# Nanobody mutations at the surface of a FeoA-like protein

The starting design is a 120-residue nanobody (VHH) modelled against a ferrous iron transporter FeoA-like domain-containing protein from Bacillota.

Target sequence: MFLTKAKVGQTVNIVKIEGKEKNQKFLFSLGCFEGESITLISILGGNYIVNIKDGRYAIDESLARSIVIQV

Starting design: QVQLVESGGGLVQAGGSLRLSCAASGSDGTLLVMGWYRQAPGKQRELVAAILSFDRPSYGDFVKGRFTISRGNAKNTVYLQMNSLSVEDTAVYYCAAAFEDPGGRVTIYWGQGTQVTVSS

Modelled complex:
Amino acid sequence: MFLTKAKVGQTVNIVKIEGKEKNQKFLFSLGCFEGESITLISILGGNYIVNIKDGRYAIDESLARSIVIQV
Amino acid sequence: QVQLVESGGGLVQAGGSLRLSCAASGSDGTLLVMGWYRQAPGKQRELVAAILSFDRPSYGDFVKGRFTISRGNAKNTVYLQMNSLSVEDTAVYYCAAAFEDPGGRVTIYWGQGTQVTVSS
């Protein structure tokens, strides 16, 4: 399922990164790789605030739908 | 205490333009996202425009290139340039921001809203 389906406060594992090449490269630059953890901290009107490794980021829905997770 | 102050709303004729501004004060944290959301009577609040991480802009689908969000020179300030306004853009426009405080807690703050009314 996509990160967009996670519950606020939930920490999940990344199964894969998919979608447009530009989106994948950007997510890789944040440390979003298969097997890494990601936490959905909050949602603000279709934008997702996440924790990846040591960083907090706000990403749009297109990027969030590129992150396949396993709960 | 974080406070968001919006300005620039009002009455405008269809085809016209407005510029909204929002400034956040009282924050001791790091800004993660800042932008505008709108709500028309009987409708759900929806994204208009926001500045995300790395200054990446995000726009609602209805914007279709008519609006531009920008960061101001003053700290924690954003502007929304709204062009080619139509009656369907009539709504209360809310500024919102998310801050990460020094303790790592993320909190979302909302302004009181500014009315935008587009007359035909």

Numbering runs sequentially along each chain, without an antibody scheme. The binder's CDR2 loop lies along the target strand containing Ala58, with binder Phe54 reaching a neighbouring helix. CDR1 and CDR3 both meet target Ile49 and Arg56, while framework residues Tyr37 and Trp110 rest against target Leu44.

All structures here are computed, so every effect on binding is a prediction rather than a measurement.

## 1. Phe54Arg and Val106Glu

In the Phe54Arg and Val106Glu variant, the predicted interaction is far weaker than at the start, and no reliable pose emerges. Binder Phe54 normally touches target Phe26, Leu30 and Tyr57, while Val106 covers target Ile41 and Ile49. Both hydrophobic patches probably accommodate charge poorly. The starting design stays.

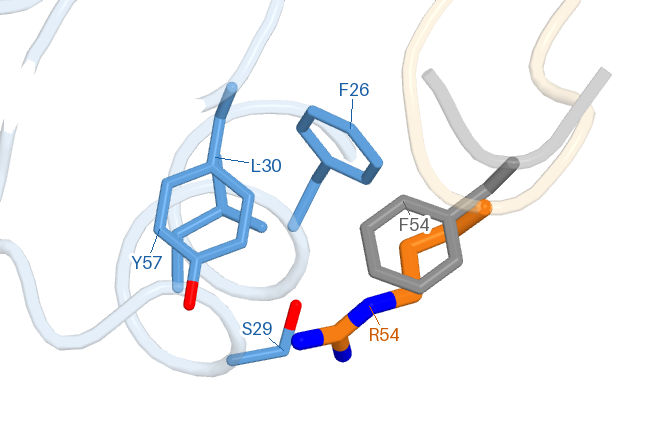
Phe54Arg, with the old side chain gray, the new one orange, and target Phe26, Leu30 and Tyr57 blue. Only one of the repeated predictions is pictured each time, with dashes for its possible hydrogen bonds; the text follows the consensus of the predictions, so the two can differ.

## 2. Ser58Asp and Ile108Glu

Due to Ser58Asp and Ile108Glu, the modelled interaction is reinforced. Binder Asp58 keeps serine's hydrogen bond to target Asn47, though it approaches the like charge of target Asp60. Binder Glu108 still lies against target Leu44 and adds a hydrogen bond to target Ser42, while binder Tyr37 gains one to target Asn47. These bonds may outweigh the repulsion. Both mutations carry forward.

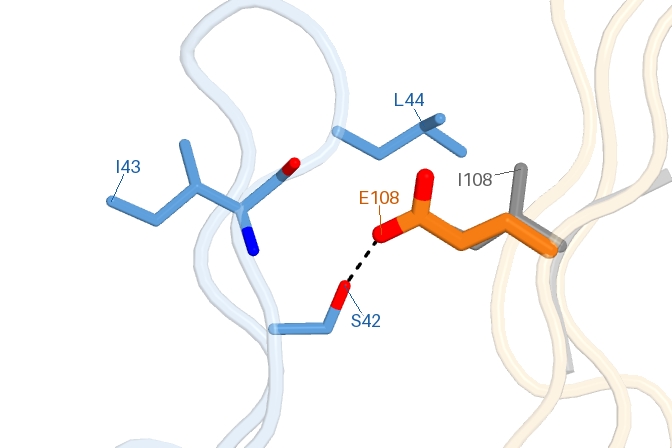
Ile108Glu beside target Ser42, Ile43 and Leu44.

## 3. Leu52Gly and Glu108Asp

For Leu52Gly and Glu108Asp, the predicted consequence is much worse binding, with no dependable pose. Glycine removes a side chain spanning target Asn47, Ala58, Ile59 and Asp60, and may loosen CDR2. Aspartate may be too short to reach target Ser42. Neither is kept.

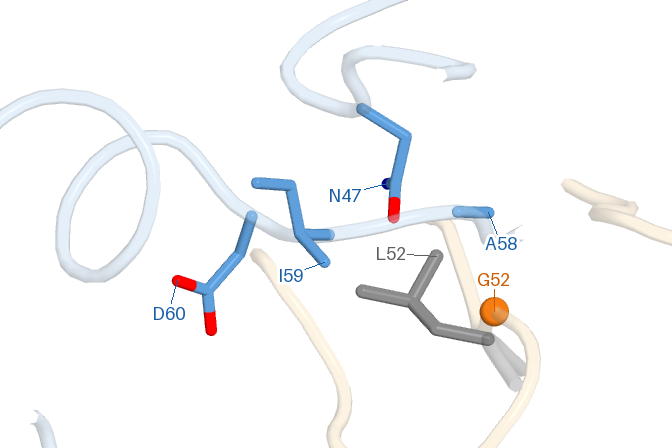
Leu52Gly among target Asn47, Ala58, Ile59 and Asp60.

## 4. Leu32Asp and Val106Ile

With Leu32Asp and Val106Ile in place, the binder is predicted to fall far below the best design so far, and cannot be placed reliably. Binder Leu32 leans on target Arg56; aspartate offers a complementary charge but less nonpolar surface. Isoleucine adds bulk beside target Ile41 and Ile49. Either could be responsible, and both are dropped.

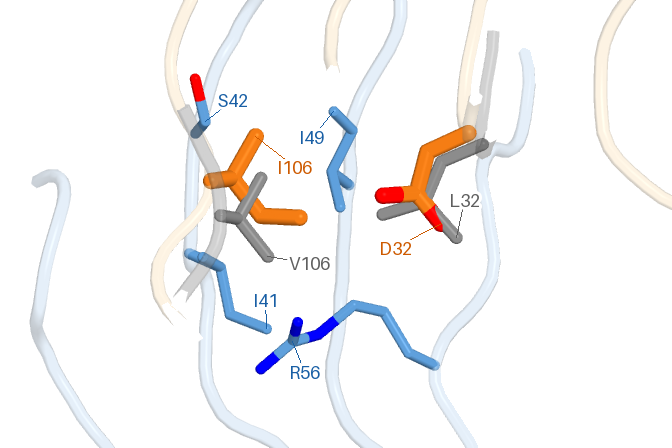
Val106Ile and Leu32Asp with target Ile41, Ile49 and Arg56.

## 5. Val33Thr and Pro57Leu

In the Val33Thr and Pro57Leu variant, the computed interaction is strengthened. Binder Thr33 retains valine's contact with target Ala58 but loses target Ile49, and neither residue at binder position 57 touches the target consistently. The contacts do not explain the gain. Both mutations carry forward.

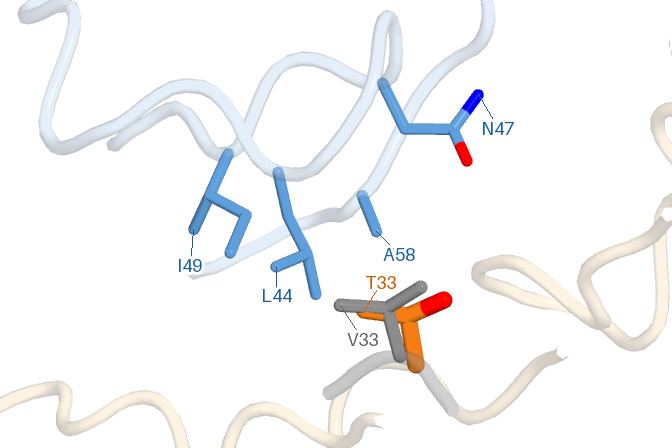
Val33Thr near target Leu44, Asn47, Ile49 and Ala58.

## 6. Ser53Val and Ala98Phe

Ser53Val and Ala98Phe severely undermine the predicted interaction and are discarded. Binder Ser53 hydrogen-bonds to the backbone of target Ala58 through both its own backbone and its hydroxyl. Valine reaches target Phe26 but keeps only the backbone bond. Binder Phe98 settles against target Leu44 and Ile49, which alanine only grazes, while binder Tyr37 loses its bond to target Leu44. Added packing apparently fails to repay the lost hydrogen bonds.

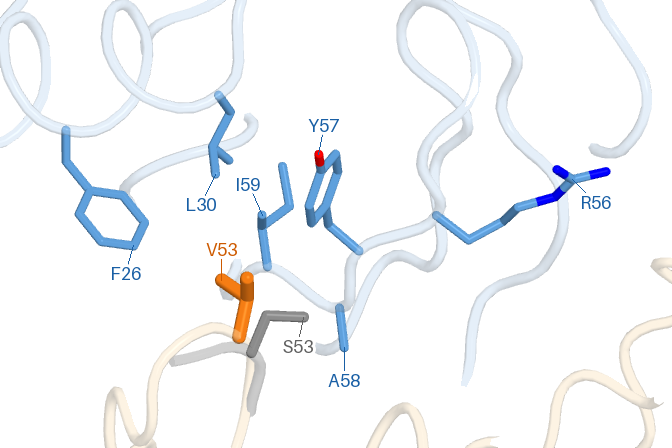
Ser53Val beside target Phe26, Tyr57 and Ala58.

## 7. Ala50Ile and Ser53Lys

The expected consequence of Ala50Ile and Ser53Lys is far poorer binding, with no trustworthy pose. Lysine lacks the hydroxyl that bonds to target Ala58, and isoleucine may crowd target Asn47, which alanine just brushes. Neither is retained.

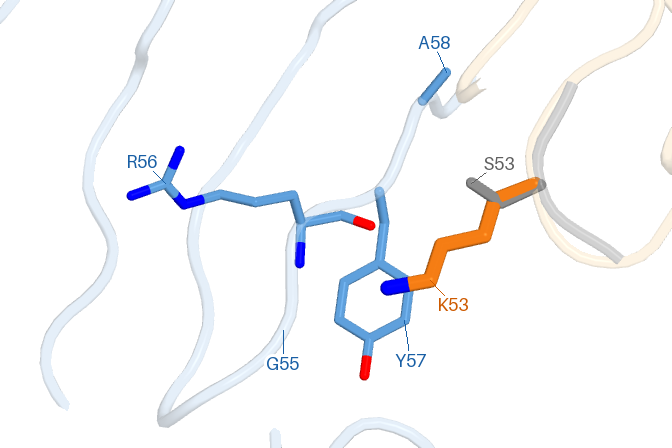
Ser53Lys laid onto the earlier design's pose, near target Arg56, Tyr57 and Ala58.

## 8. Ala96Met and Val106Ile

With Ala96Met and Val106Ile, the modelled binder underperforms the best design so far, so both are dropped. Methionine keeps alanine's contact with target Leu44, and isoleucine adds target Arg56 to valine's partners. However, hydrogen bonds vanish between binder Asp58 and target Asn47, and between binder Gly104 and target Arg56. The extra bulk may shift the interface.

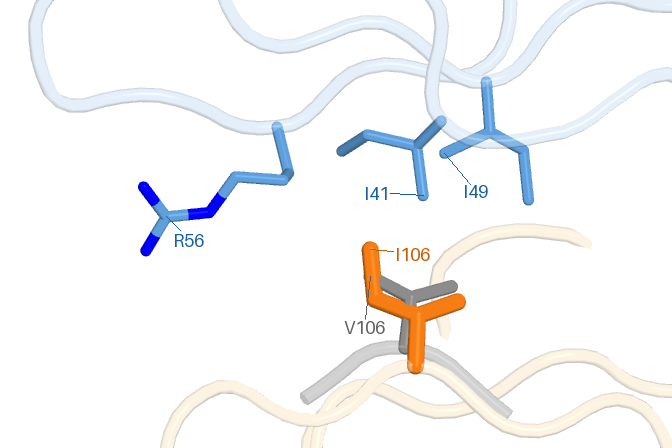
Val106Ile beside target Ile41, Ile49 and Arg56.

## 9. Thr33Leu and Glu108Ile

In the Thr33Leu and Glu108Ile variant, the predicted interaction is stronger, and both carry forward. Binder Leu33 reaches target Asn47 as well as Ala58. Restored Ile108 trades the hydrogen bond to target Ser42 for packing, and still touches target Leu44.

Elsewhere, binder Leu47 now meets target Asn47 and binder Val106 meets target Arg56. Better overall fit may offset the hydrogen bonds lost from binder Tyr37 to target Leu44 and from binder Gly104 to target Arg56.

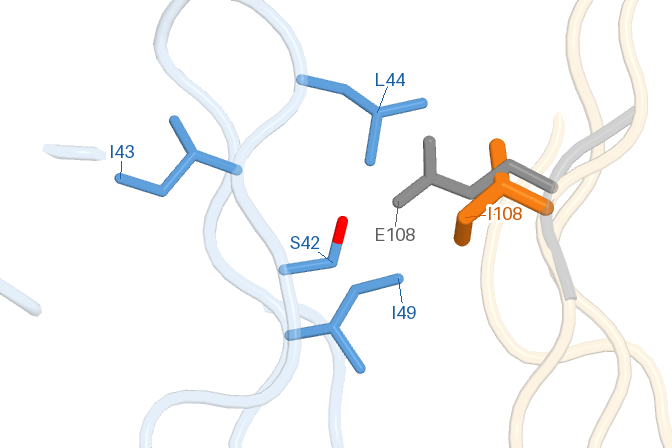
Glu108Ile near target Ser42, Leu44 and Ile49.

## 10. Ser53Phe and Ile108Val

Due to Ser53Phe and Ile108Val, the computed interaction is undermined. Binder Phe53 forfeits the hydroxyl bond and covers target Phe26, Leu30 and Tyr57, while binder Phe54 loses the latter two. The adjacent rings seem to compete for one patch. The shorter Val108 also loses target Ser42. Neither is kept.

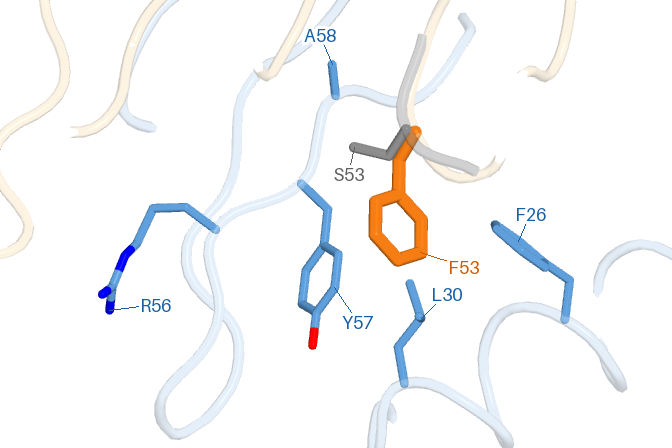
Ser53Phe with target Phe26, Leu30, Tyr57 and Ala58.

## 11. Ser53Tyr and Gly104Asp

For Ser53Tyr and Gly104Asp, predicted binding worsens. Tyrosine's hydroxyl does not replace serine's bond to target Ala58, and binder Phe54 again loses target Leu30 and Tyr57. Salt bridges form from binder Asp104 to target Arg56 and from binder Arg56 to target Asp60, but apparently cannot compensate. Both mutations are set aside.

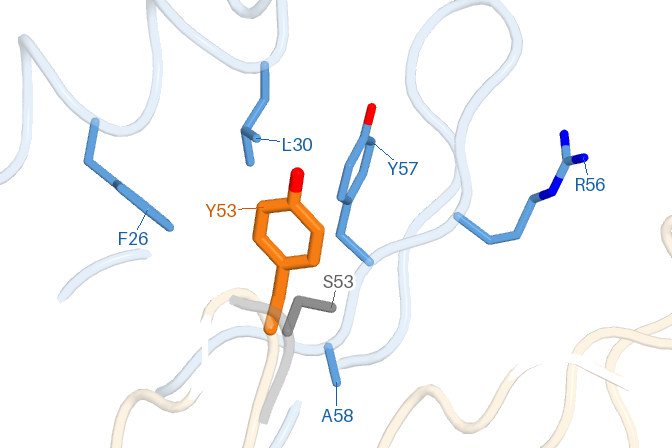
Ser53Tyr with target Phe26, Leu30, Tyr57 and Ala58.

## 12. Phe54Val and Gly104Trp

With Phe54Val and Gly104Trp in place, predicted binding trails the best design so far by a wide margin. Valine no longer reaches target Leu30. Tryptophan lies against target Asp54 and Arg56, where glycine makes little contact. Binder Ser53 loses its backbone pairing with target Ala58, suggesting that CDR2 is unseated. Neither mutation stays.

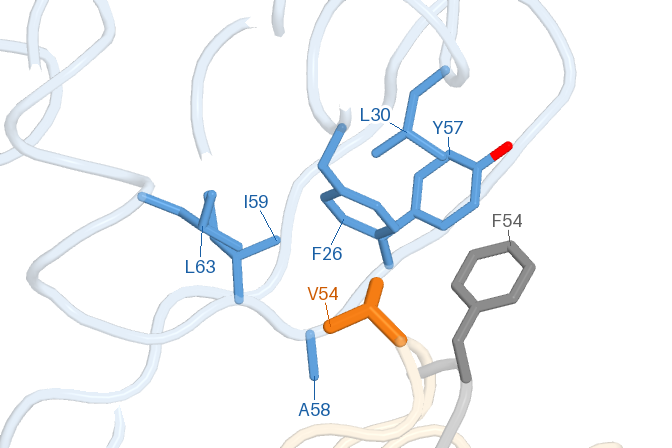
Phe54Val facing target Phe26, Leu30 and Tyr57.

## 13. Ser53Val and Ala96Asp

In the Ser53Val and Ala96Asp variant, the modelled interaction is greatly weakened and the pose is uncertain. Valine again removes the hydroxyl that bonds to target Ala58, while aspartate probably puts a charge beside hydrophobic target Leu44. Both are discarded.

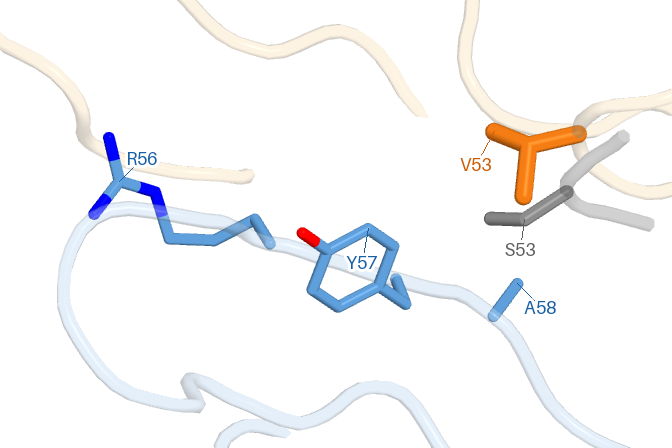
Ser53Val laid onto the earlier design's pose, near target Arg56, Tyr57 and Ala58.

## 14. Ser53Ile and Ile108Trp

Ser53Ile and Ile108Trp sharply undermine the predicted interaction, leaving no convincing pose. Isoleucine cannot supply serine's side-chain hydrogen bond, and tryptophan may be too large for the space by target Ser42 and Leu44. Neither carries forward.

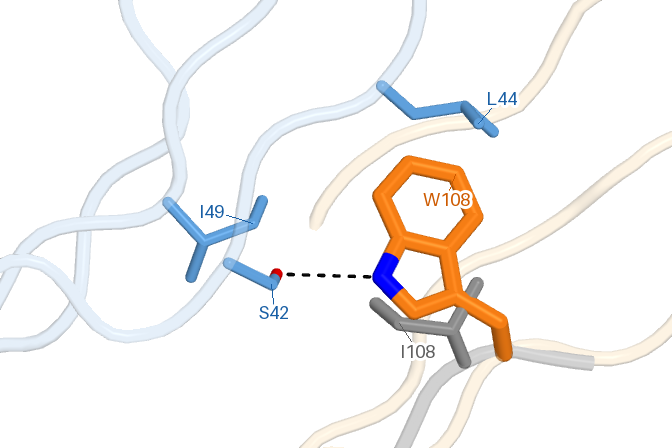
Ile108Trp beside target Ser42, Leu44 and Ile49.

## 15. Arg56Tyr and Glu100Trp

The computed consequence of Arg56Tyr and Glu100Trp is worse binding. Binder position 56 exchanges contact with target Phe26 for a hydrogen bond to target Asp60. Binder Trp100 touches target Gly55 and Arg56 but gives up glutamate's salt bridge to that arginine. Either exchange may be costly, and both are dropped.

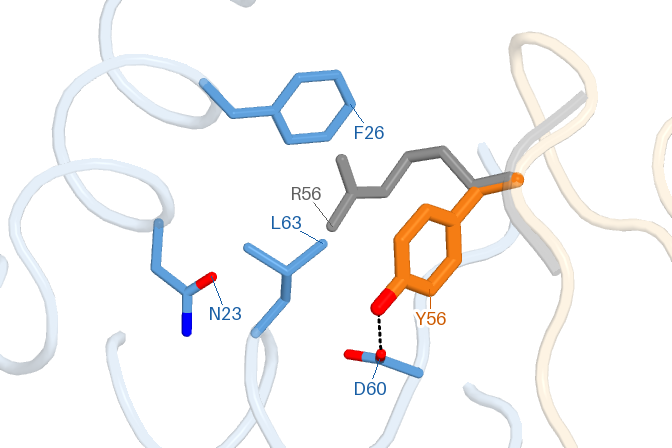
Arg56Tyr among target Asn23, Phe26, Asp60 and Leu63.

## 16. Leu33Phe and Phe54Trp

With Leu33Phe and Phe54Trp, the binder is predicted to do far worse than the best design so far, and its placement is unresolved. Binder Leu33 already fits against target Asn47 and Ala58, and Phe54 against the target helix, so larger side chains may overfill these sites. Neither is kept.

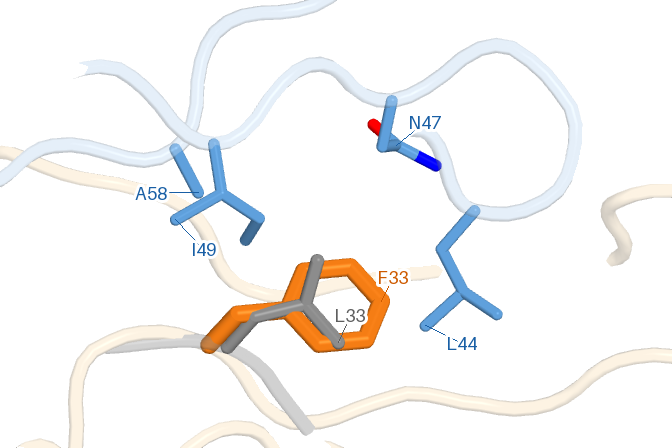
Leu33Phe near target Leu44, Asn47, Ile49 and Ala58.

## 17. Ala50Tyr and Arg56Val

In the Ala50Tyr and Arg56Val variant, the expected interaction is much weaker, with no reliable pose. Tyrosine may collide with target Asn47, and valine may be too short to retain arginine's contact with target Phe26. Both are rejected.

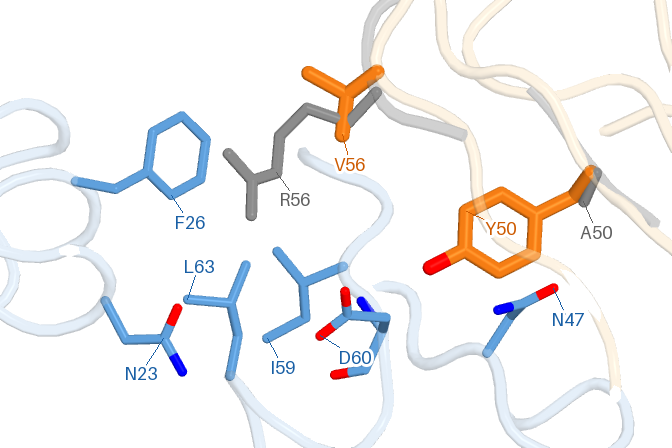
Ala50Tyr and Arg56Val laid onto the earlier design's pose, with target Phe26, Asn47 and Asp60.

## What this target wants

Design 9 is the best overall, with predicted binding far better than at the start. Its net mutations are Val33Leu, Pro57Leu and Ser58Asp.

Final design: QVQLVESGGGLVQAGGSLRLSCAASGSDGTLLLMGWYRQAPGKQRELVAAILSFDRLDYGDFVKGRFTISRGNAKNTVYLQMNSLSVEDTAVYYCAAAFEDPGGRVTIYWGQGTQVTVSS

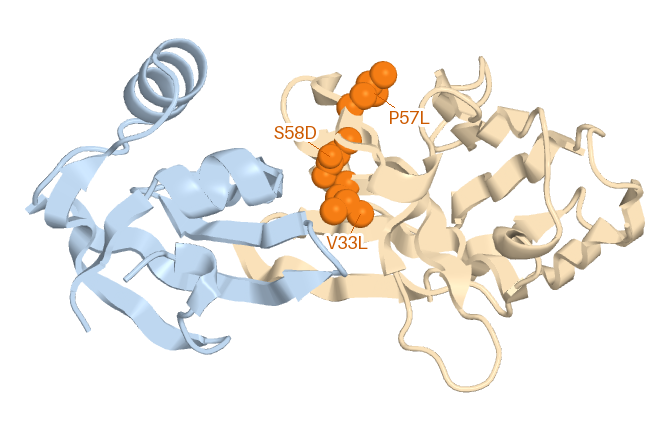
The final complex, with the target pale blue, the binder pale orange and side chains that differ from the start as orange spheres.

Because mutations come in pairs, preferences at single positions are inferences. The predictions favor a CDR2 with Leu52 spread over the target strands, small Ser53 bonded to the backbone of target Ala58, and Phe54 against target Phe26, Leu30 and Tyr57.

Around target Asn47, they favor packing from binder Leu33 and hydrogen bonds from binder Tyr37 and Asp58. Hydrophobic binder Val106, Ile108 and Trp110 cover the patch of target Ile41, Leu44 and Ile49, although glutamate is also tolerated at 108. Binder Leu32 and acidic Glu100 hold target Arg56.

The predictions argue against replacing binder Ser53, stripping Leu52, resizing Phe54, enlarging Ala50, or placing charge at binder positions 54, 96 and 106. They favor preserving the CDR2 contacts over adding bulk or salt bridges at their expense.